The target is a carboxypeptidase regulatory-like domain-containing protein from Pseudomonadota, with the sequence: MRFPHVSALAGLVTLCAAGMAEAHYPICECHMVEGDTVQCTGGFSDGSKAPGVVLDVIAYDEQVLVKGRLGPDSTLSFPRPAQDFYVLFDAGPGHTVEIEHTAIK

The starting binder is a 122-residue nanobody (VHH): QVQLQESGGGLVQAGGSLRLSCAASGNIENIFRMGWYRQAPGKERELVAGITRRGYTNYADSVKGRFTISRDNAKNTVYLQMNSLKPEDTAVYYCAVRSRGSTGNRGSERYWGQGTQVTVSS

Co-folded model of the target and the binder:
Amino acid sequence: MRFPHVSALAGLVTLCAAGMAEAHYPICECHMVEGDTVQCTGGFSDGSKAPGVVLDVIAYDEQVLVKGRLGPDSTLSFPRPAQDFYVLFDAGPGHTVEIEHTAIK
Amino acid sequence: QVQLQESGGGLVQAGGSLRLSCAASGNIENIFRMGWYRQAPGKERELVAGITRRGYTNYADSVKGRFTISRDNAKNTVYLQMNSLKPEDTAVYYCAVRSRGSTGNRGSERYWGQGTQVTVSS
Repeated sequence: MRFPHVSALAGLVTLCAAGMAEAHYPICECHMVEGDTVQCTGGFSDGSKAPGVVLDVIAYDEQVLVKGRLGPDSTLSFPRPAQDFYVLFDAGPGHTVEIEHTAIK
Repeated sequence: QVQLQESGGGLVQAGGSLRLSCAASGNIENIFRMGWYRQAPGKERELVAGITRRGYTNYADSVKGRFTISRDNAKNTVYLQMNSLKPEDTAVYYCAVRSRGSTGNRGSERYWGQGTQVTVSS
């Protein structure tokens, strides 16, 4: 008797480990659209959306240029600031993303 | 809620170097952009350098090529390496950070250190 399928235990452990390796974390992407406008889209690594989540646009001198929230489609658009800035997506403690204006194309 | 402790200021000859440090403590889970500002007597406070949590930096034109900002996110500490110092760099240097606001507040807040004197003599 050389075929103990009970050894399929290793497969089960692997599946559990794979699930843990896909830790839930915030994702935010911003890019240029027509009209010199930045469009940001927020969400999470598991594919869930982030409607209503804080999205602030902050100049490098720390002036708040846009104090915003993502819409029902998990997006927010704003005119591209002339000054250097970063975008702060804030879905809660430990769930924040910073995006530099230089990454927004 | 966030406390900032600056160190490393002092008196130095022109052409010399100093390294400033600023350690953040308290509600430090969400420290975002950290930066250094300076104010000379009779002048407005100005940004010297800033660094985001991801490590993107910016510098005032007057210090580009001479100053380097860096941070250690595990220690929530920001550094300013100041090389080729000039008498016009004489000022009080302030650390500043942006952090999430306290419980119940939306958005983020700025916190300032008490400042450290840098004096560059000829």

The site is a face of β-strands and adjoining loops. It mixes acidic target residues (Asp56, Asp61, Glu62, Asp90, Glu98, Glu100) with nonpolar and aromatic ones (including Val54, Ile58, Tyr60, Tyr86 and Leu88) and the basic Lys67 and Arg69. Numbering is sequential along each chain and follows no antibody scheme. All structures and outcomes described here are computational predictions, and none has been measured.

In round 1, Arg33Tyr in CDR1 ranks worse than the starting design. Binder Arg33 rests against target Tyr60 and Tyr86 and forms a salt bridge with target Glu62. Tyrosine cannot supply that positive charge, a plausible cause, although the variant cannot be placed reliably enough to assign new contacts.

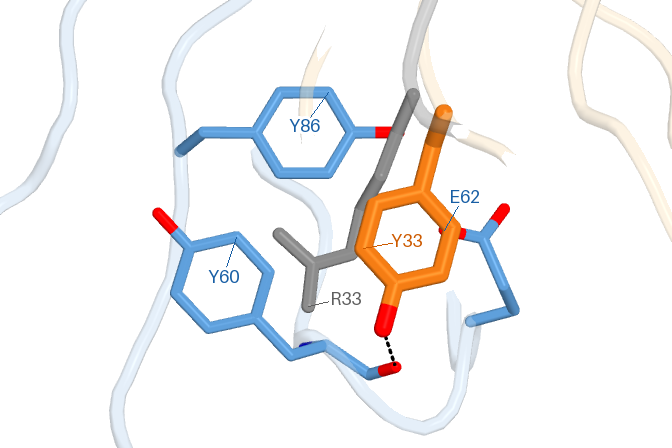
Arg33Tyr, with the old side chain in gray, the new one in orange, and target Tyr60, Glu62 and Tyr86 in blue. These views use one predicted model apiece and draw its polar contacts as dashes; some don't hold up in repeat predictions, and the text doesn't count them.

Round 2 combines Glu29Gln, Arg33Tyr and Arg100Leu, and is inferior to the start by the score. Binder Glu29 has no lasting contact, while Arg100 in CDR3 pairs with target Asp90 and lies against target Gly92 and Pro93. The variant's binding geometry is uncertain. Since Arg33Tyr is unfavorable alone, little can be concluded about the other replacements.

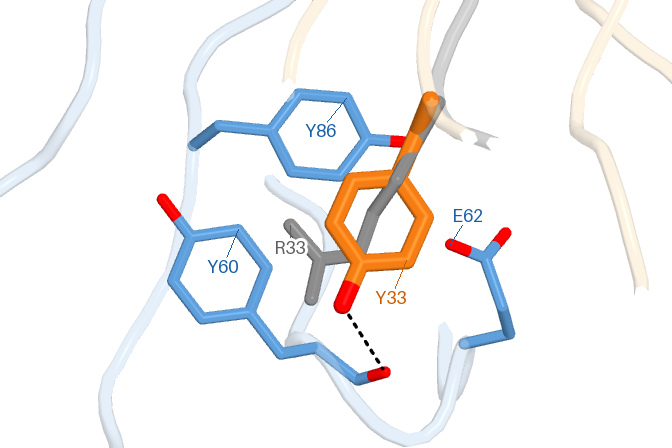
Arg33Tyr in round 2, beside target Tyr60, Glu62 and Tyr86.

With Thr52Ser in round 3, the modelled interface improves. Thr52, in the binder's CDR2, packs against target Glu100 and hydrogen-bonds to it, whereas serine only grazes target Glu98 and Glu100. Binder Arg33 meanwhile moves its salt bridge from target Glu62 to Glu100, and binder Arg98 loses its packing against Glu62. Removing the threonine methyl group may free target Glu100 to pair with the arginine. Ser52 is carried forward in the running best.

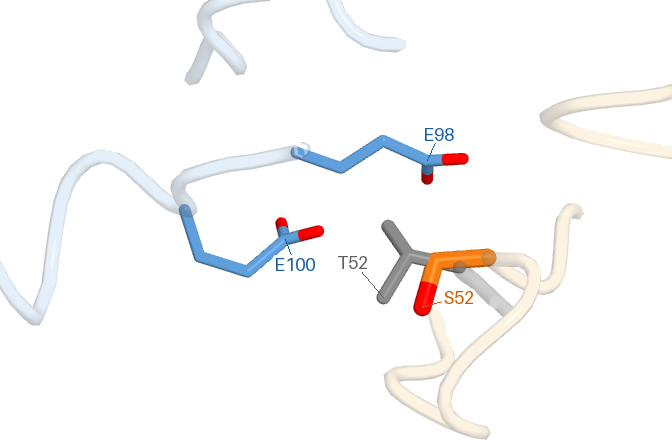
Thr52Ser with target Glu98 and Glu100.

Round 4 introduces Phe32Leu, Arg98Tyr and Asn105Thr, which together rank far worse than the running best. Beforehand, binder Phe32 covers target Leu88, Thr96 and Glu98, and binder Asn105 makes a backbone hydrogen bond to target Arg69. Binder Arg98 lies on target Ile58 and holds target Glu62 by a salt bridge and a hydrogen bond to its backbone. No dependable complex emerges for the variant. Loss of the aromatic ring at 32 or the charge at 98 could be responsible, but neither is isolated.

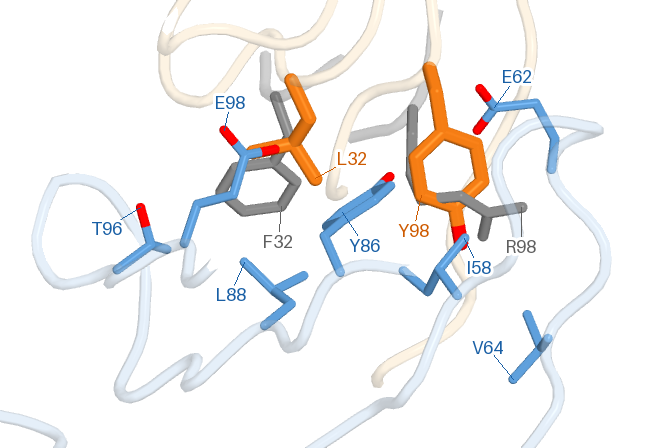
Arg98Tyr and Phe32Leu, with target residues including Ile58, Glu62, Leu88, Thr96 and Glu98.

Arg53Gly, Tyr56Ser and Asn58Tyr, all in CDR2, are disfavored by the calculation in round 5. Glycine gives up the hydrogen bond to target Thr96 and the salt bridge to target Glu98, and serine scarcely reaches target Glu100, against which binder Tyr56 packs. Binder Tyr58 keeps the contact with target Tyr60, while binder Arg33 leaves that ring and gains a salt bridge to target Glu98. Reduced side-chain coverage of the strand may explain the decline.

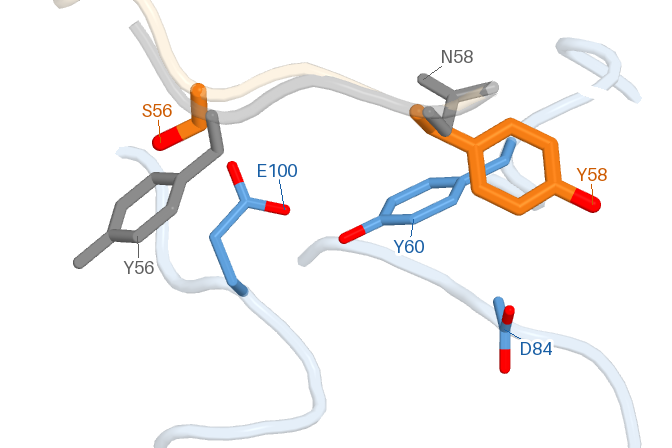
Asn58Tyr and Tyr56Ser with target Tyr60, Asp84 and Glu100.

In round 6, with Phe32Tyr, Ser52Gly and Tyr56Met, the modelled interface deteriorates sharply. Binder Tyr32 still meets target Leu88 and Thr96, exchanging packing on target Glu98 for a hydrogen bond to Asp90. The glycine brushes target Glu98, and the methionine maintains contact with target Glu100. Elsewhere, binder Asn105 loses its bond to target Arg69. These modest differences do not account for so large a decline.

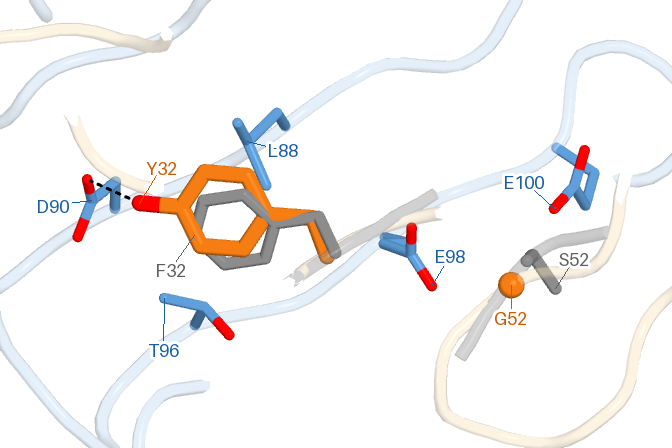
Phe32Tyr and Ser52Gly with target Leu88, Asp90, Thr96, Glu98 and Glu100.

Round 7 tests Ser52Val alone, and it is computed to be strongly unfavorable. Valine makes only marginal contact with target Glu100. Binder Arg33 switches from that glutamate back to target Glu62, and the bond between binder Asn105 and target Arg69 disappears. Valine and threonine are both β-branched and both accompany this Arg33 arrangement, suggesting that branching at binder position 52 hinders the pairing with Glu100. Valine also lacks a hydroxyl to suit these acidic surroundings.

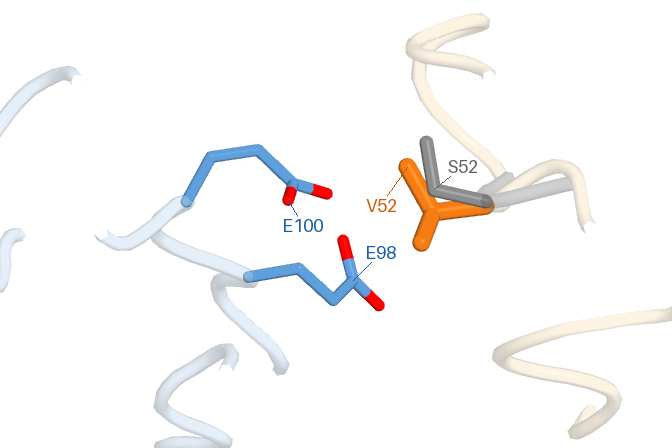
Ser52Val with target Glu98 and Glu100.

The round 8 replacements, Arg33Asn, Arg54Tyr and Arg98Ser, are far inferior by the score. Binder Arg54 has only a glancing contact with target Glu98, but binder Arg33 and Arg98 form salt bridges with target Glu100 and Glu62, respectively. The variant's placement is unresolved. Stripping so much positive charge from a surface facing carboxylates probably costs the binder its electrostatic fit.

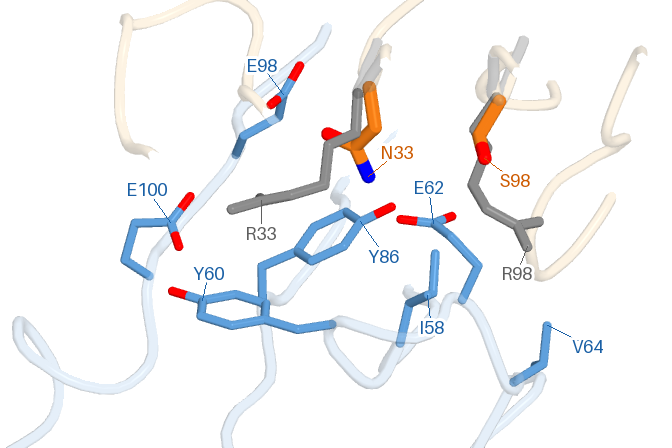
Arg33Asn and Arg98Ser, with the variant laid onto the earlier design's pose, among target residues including Ile58, Tyr60, Glu62, Tyr86 and Glu100.

In round 9, Ser108Val in CDR3 ranks worse. The serine's backbone hydrogen bond to target Asp56 gives way to a faint contact with target Val64, and binder Asn105 loses its backbone bond to target Arg69. Binder Arg98 regains packing against target Glu62, evidently without compensating. The branched side chain may disturb the loop conformation that presents these backbone groups.

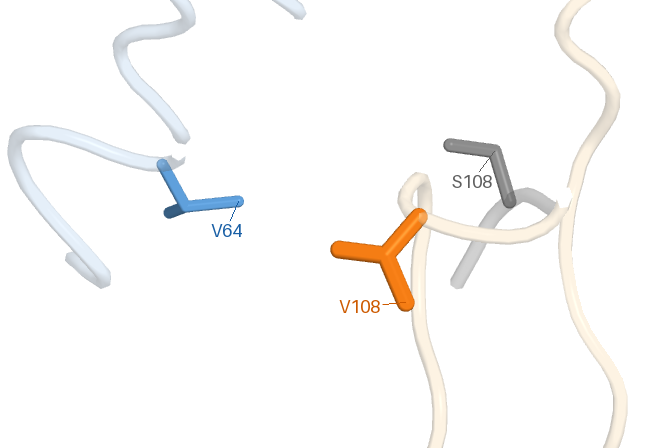
Ser108Val near target Val64, with the old binder laid onto the new pose.

Round 10 applies Arg33Tyr to the Ser52 design, and the calculation strongly disfavors it. Here the arginine contacts target Tyr60 and Tyr86 and pairs with target Glu100, while the tyrosine variant again lacks a trustworthy docking geometry. Together with round 1, this suggests that an aromatic ring is no substitute for a long cationic side chain, whichever glutamate is the partner.

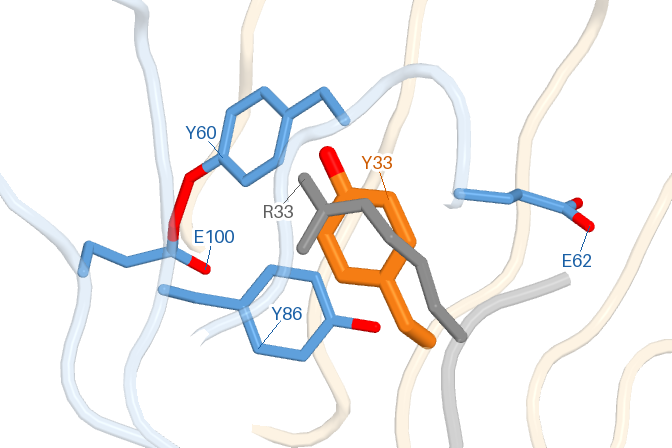
Arg33Tyr with target Tyr60, Glu62, Tyr86 and Glu100.

With Tyr56Ser and Arg98Gln in round 11, the modelled interface deteriorates greatly. Serine retains little contact with target Glu100, and the neutral glutamine hydrogen-bonds to target Tyr86 instead of engaging Ile58 and Glu62. The binder shifts, gaining contacts that include a bond from its Arg54 to the backbone of target Pro26, but losing bonds to target Thr96 and Arg69. Binder Arg98 may help fix the orientation, though Tyr56Ser could also contribute.

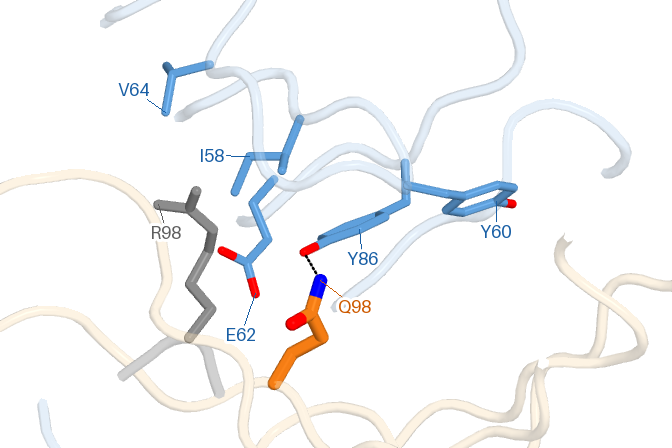
Arg98Gln with target Ile58, Tyr60, Glu62, Val64 and Tyr86.

Round 12 pairs Asn58His with Gly107Arg, and the result is superior by the score. Histidine preserves the packing against target Tyr60. Where glycine hardly meets the surface, binder Arg107 lies along target Val54 and Lys67, forms a salt bridge with target Asp56 and hydrogen-bonds to the backbone of target Gly68. These gains plausibly outweigh its proximity to the like-charged target Arg69, although neither replacement is tested alone. Binder Arg33 also gains a salt bridge to target Glu98 and leaves Tyr60, binder Arg53 loses its bond to target Thr96, and binder Arg100 loses packing against target Asp90. Both replacements join the running best.

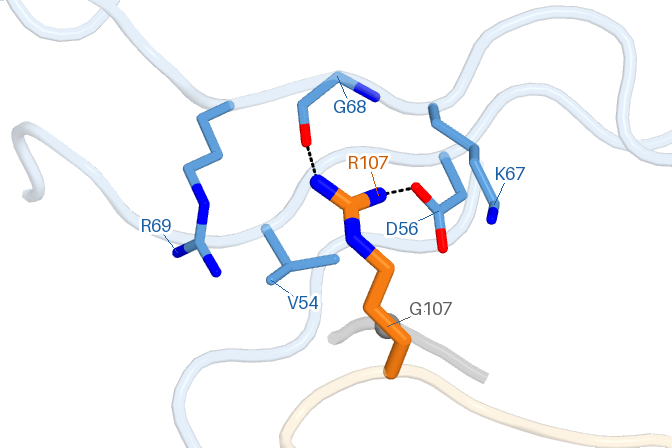
Gly107Arg with target Val54, Asp56, Lys67, Gly68 and Arg69.

Ser52Glu, Arg107Ser and Arg110Lys rank far worse in round 13. The new contacts cannot be assigned with confidence. Glutamate would bring negative charge close to target Glu98 and Glu100, and serine could not reproduce the salt bridge to target Asp56. Lysine keeps the charge of binder Arg110, which bonds to the backbone of target Asp61 and rests on Glu62. The charge changes at 52 and 107 are thus the likelier causes.

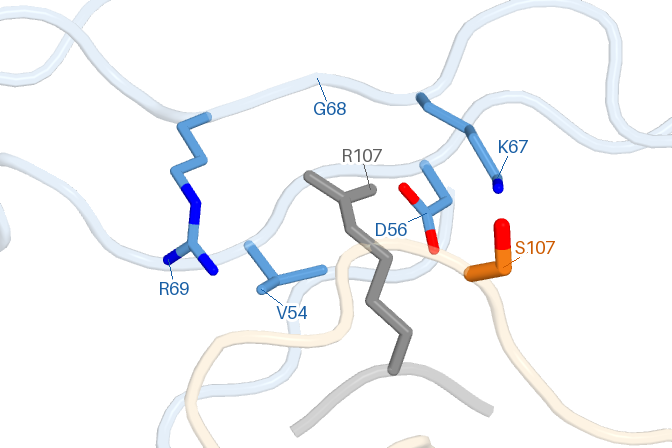
Arg107Ser, with the variant laid onto the earlier design's pose, beside target Val54, Asp56, Lys67, Gly68 and Arg69.

In round 14, Arg53Ser, Tyr56Phe and Arg110Leu are favored by the calculation. Binder Arg53 by now only skims target Glu98, whereas serine hydrogen-bonds to it through both backbone and side chain. Phenylalanine packs against target Glu100 as tyrosine does, suggesting that the hydroxyl is dispensable. Leucine keeps the contact with target Glu62 without the bond to Asp61. The close polar fit of Ser53 may explain the gain, but the credit belongs to the set, and all three are carried forward.

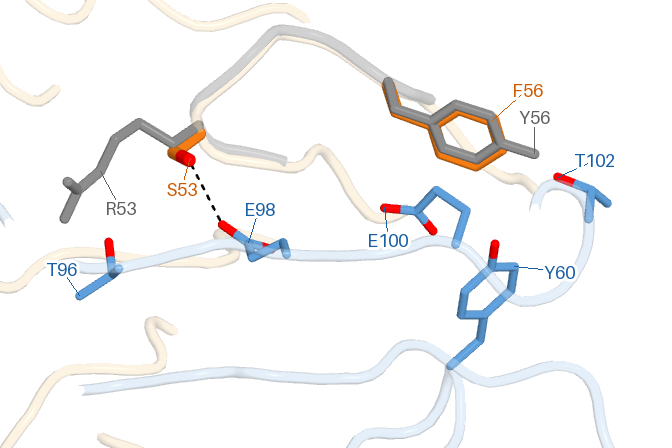
Tyr56Phe and Arg53Ser with target Tyr60, Thr96, Glu98, Glu100 and Thr102.

Ser102Tyr, in round 15, leaves the ranking essentially unchanged. Neither residue at this CDR3 position makes persistent contact with the target, so the added ring apparently has nothing to engage. The running best keeps Ser102.

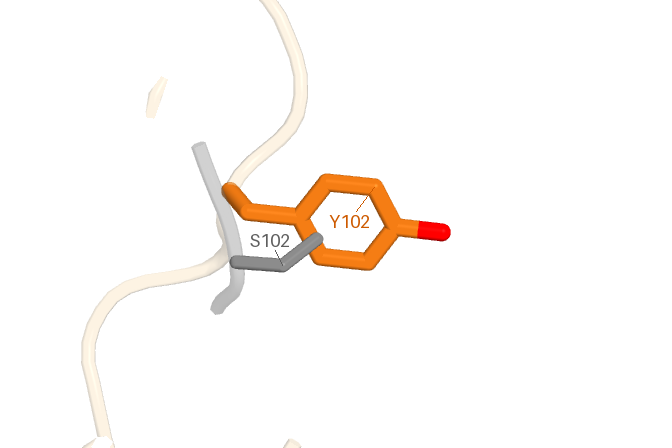
Ser102Tyr, with no target residue close enough to be drawn.

Round 16 combines Arg100Gly and Arg106Glu, which are computed to be about neutral. Glycine gives up the salt bridge with target Asp90 and the packing against target Gly92 and Pro93. Binder residue 106 stays peripheral, brushing target Val54 and now Asp90. New contacts may compensate: binder Glu29 meets target Pro93, binder Asn30 hydrogen-bonds to target Asp90, and binder Phe32 packs against target Glu98. Neither replacement is retained.

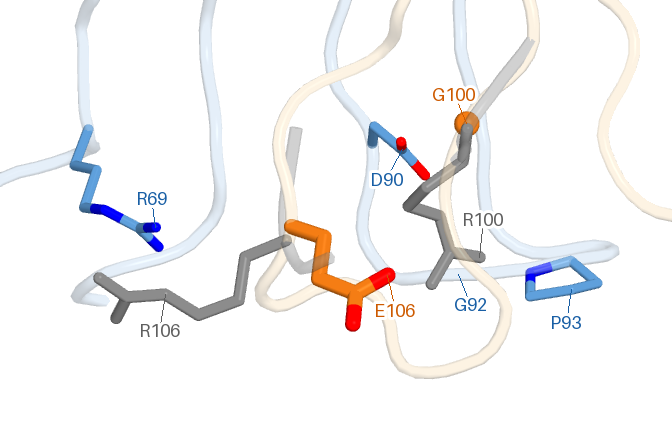
Arg100Gly and Arg106Glu with target Arg69, Asp90, Gly92 and Pro93.

The overall best is the round 14 design, which carries Thr52Ser, Arg53Ser, Tyr56Phe, Asn58His, Gly107Arg and Arg110Leu. It ranks far better than the start, and its interface is predicted with confidence. Its sequence is: QVQLQESGGGLVQAGGSLRLSCAASGNIENIFRMGWYRQAPGKERELVAGISSRGFTHYADSVKGRFTISRDNAKNTVYLQMNSLKPEDTAVYYCAVRSRGSTGNRRSELYWGQGTQVTVSS

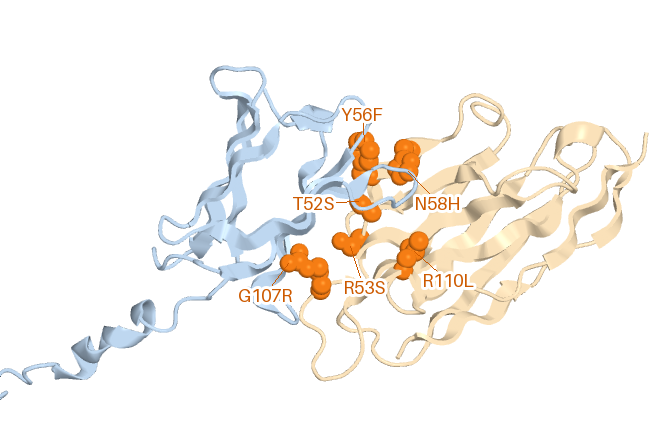
The whole final complex, with the target in pale blue, the binder in pale orange and the side chains that differ from the start as orange spheres.

Against this target, the predictions favor arginines that pair with carboxylates while packing on neighboring side chains. Binder Arg33 does this with target Glu98, Glu100 and Tyr86, binder Arg98 with target Glu62 and Ile58, and binder Arg107 with target Asp56, Val54 and Lys67. Only Arg33 is tested by single replacements. Near target Glu98 and Glu100, the favored binder has small polar serines at 52 and 53 and an aromatic ring at 56. Further packing comes from binder Phe32 on target Leu88 and Thr96, and from binder His58, Leu110 and framework Tyr37 and Leu47 around the target loop from Tyr60 to Glu62.

The predictions disfavor tyrosine at binder position 33, β-branching at 52 and valine at 108. Combinations that remove Arg98, Arg107, Phe32 or the ring at 56, or that put an acid at 52, also rank lower. Placement of positive charge seems to matter more than its total, since the binder's arginines at 53, 100, 106 and 110 can each be lost in some combination without a computed penalty.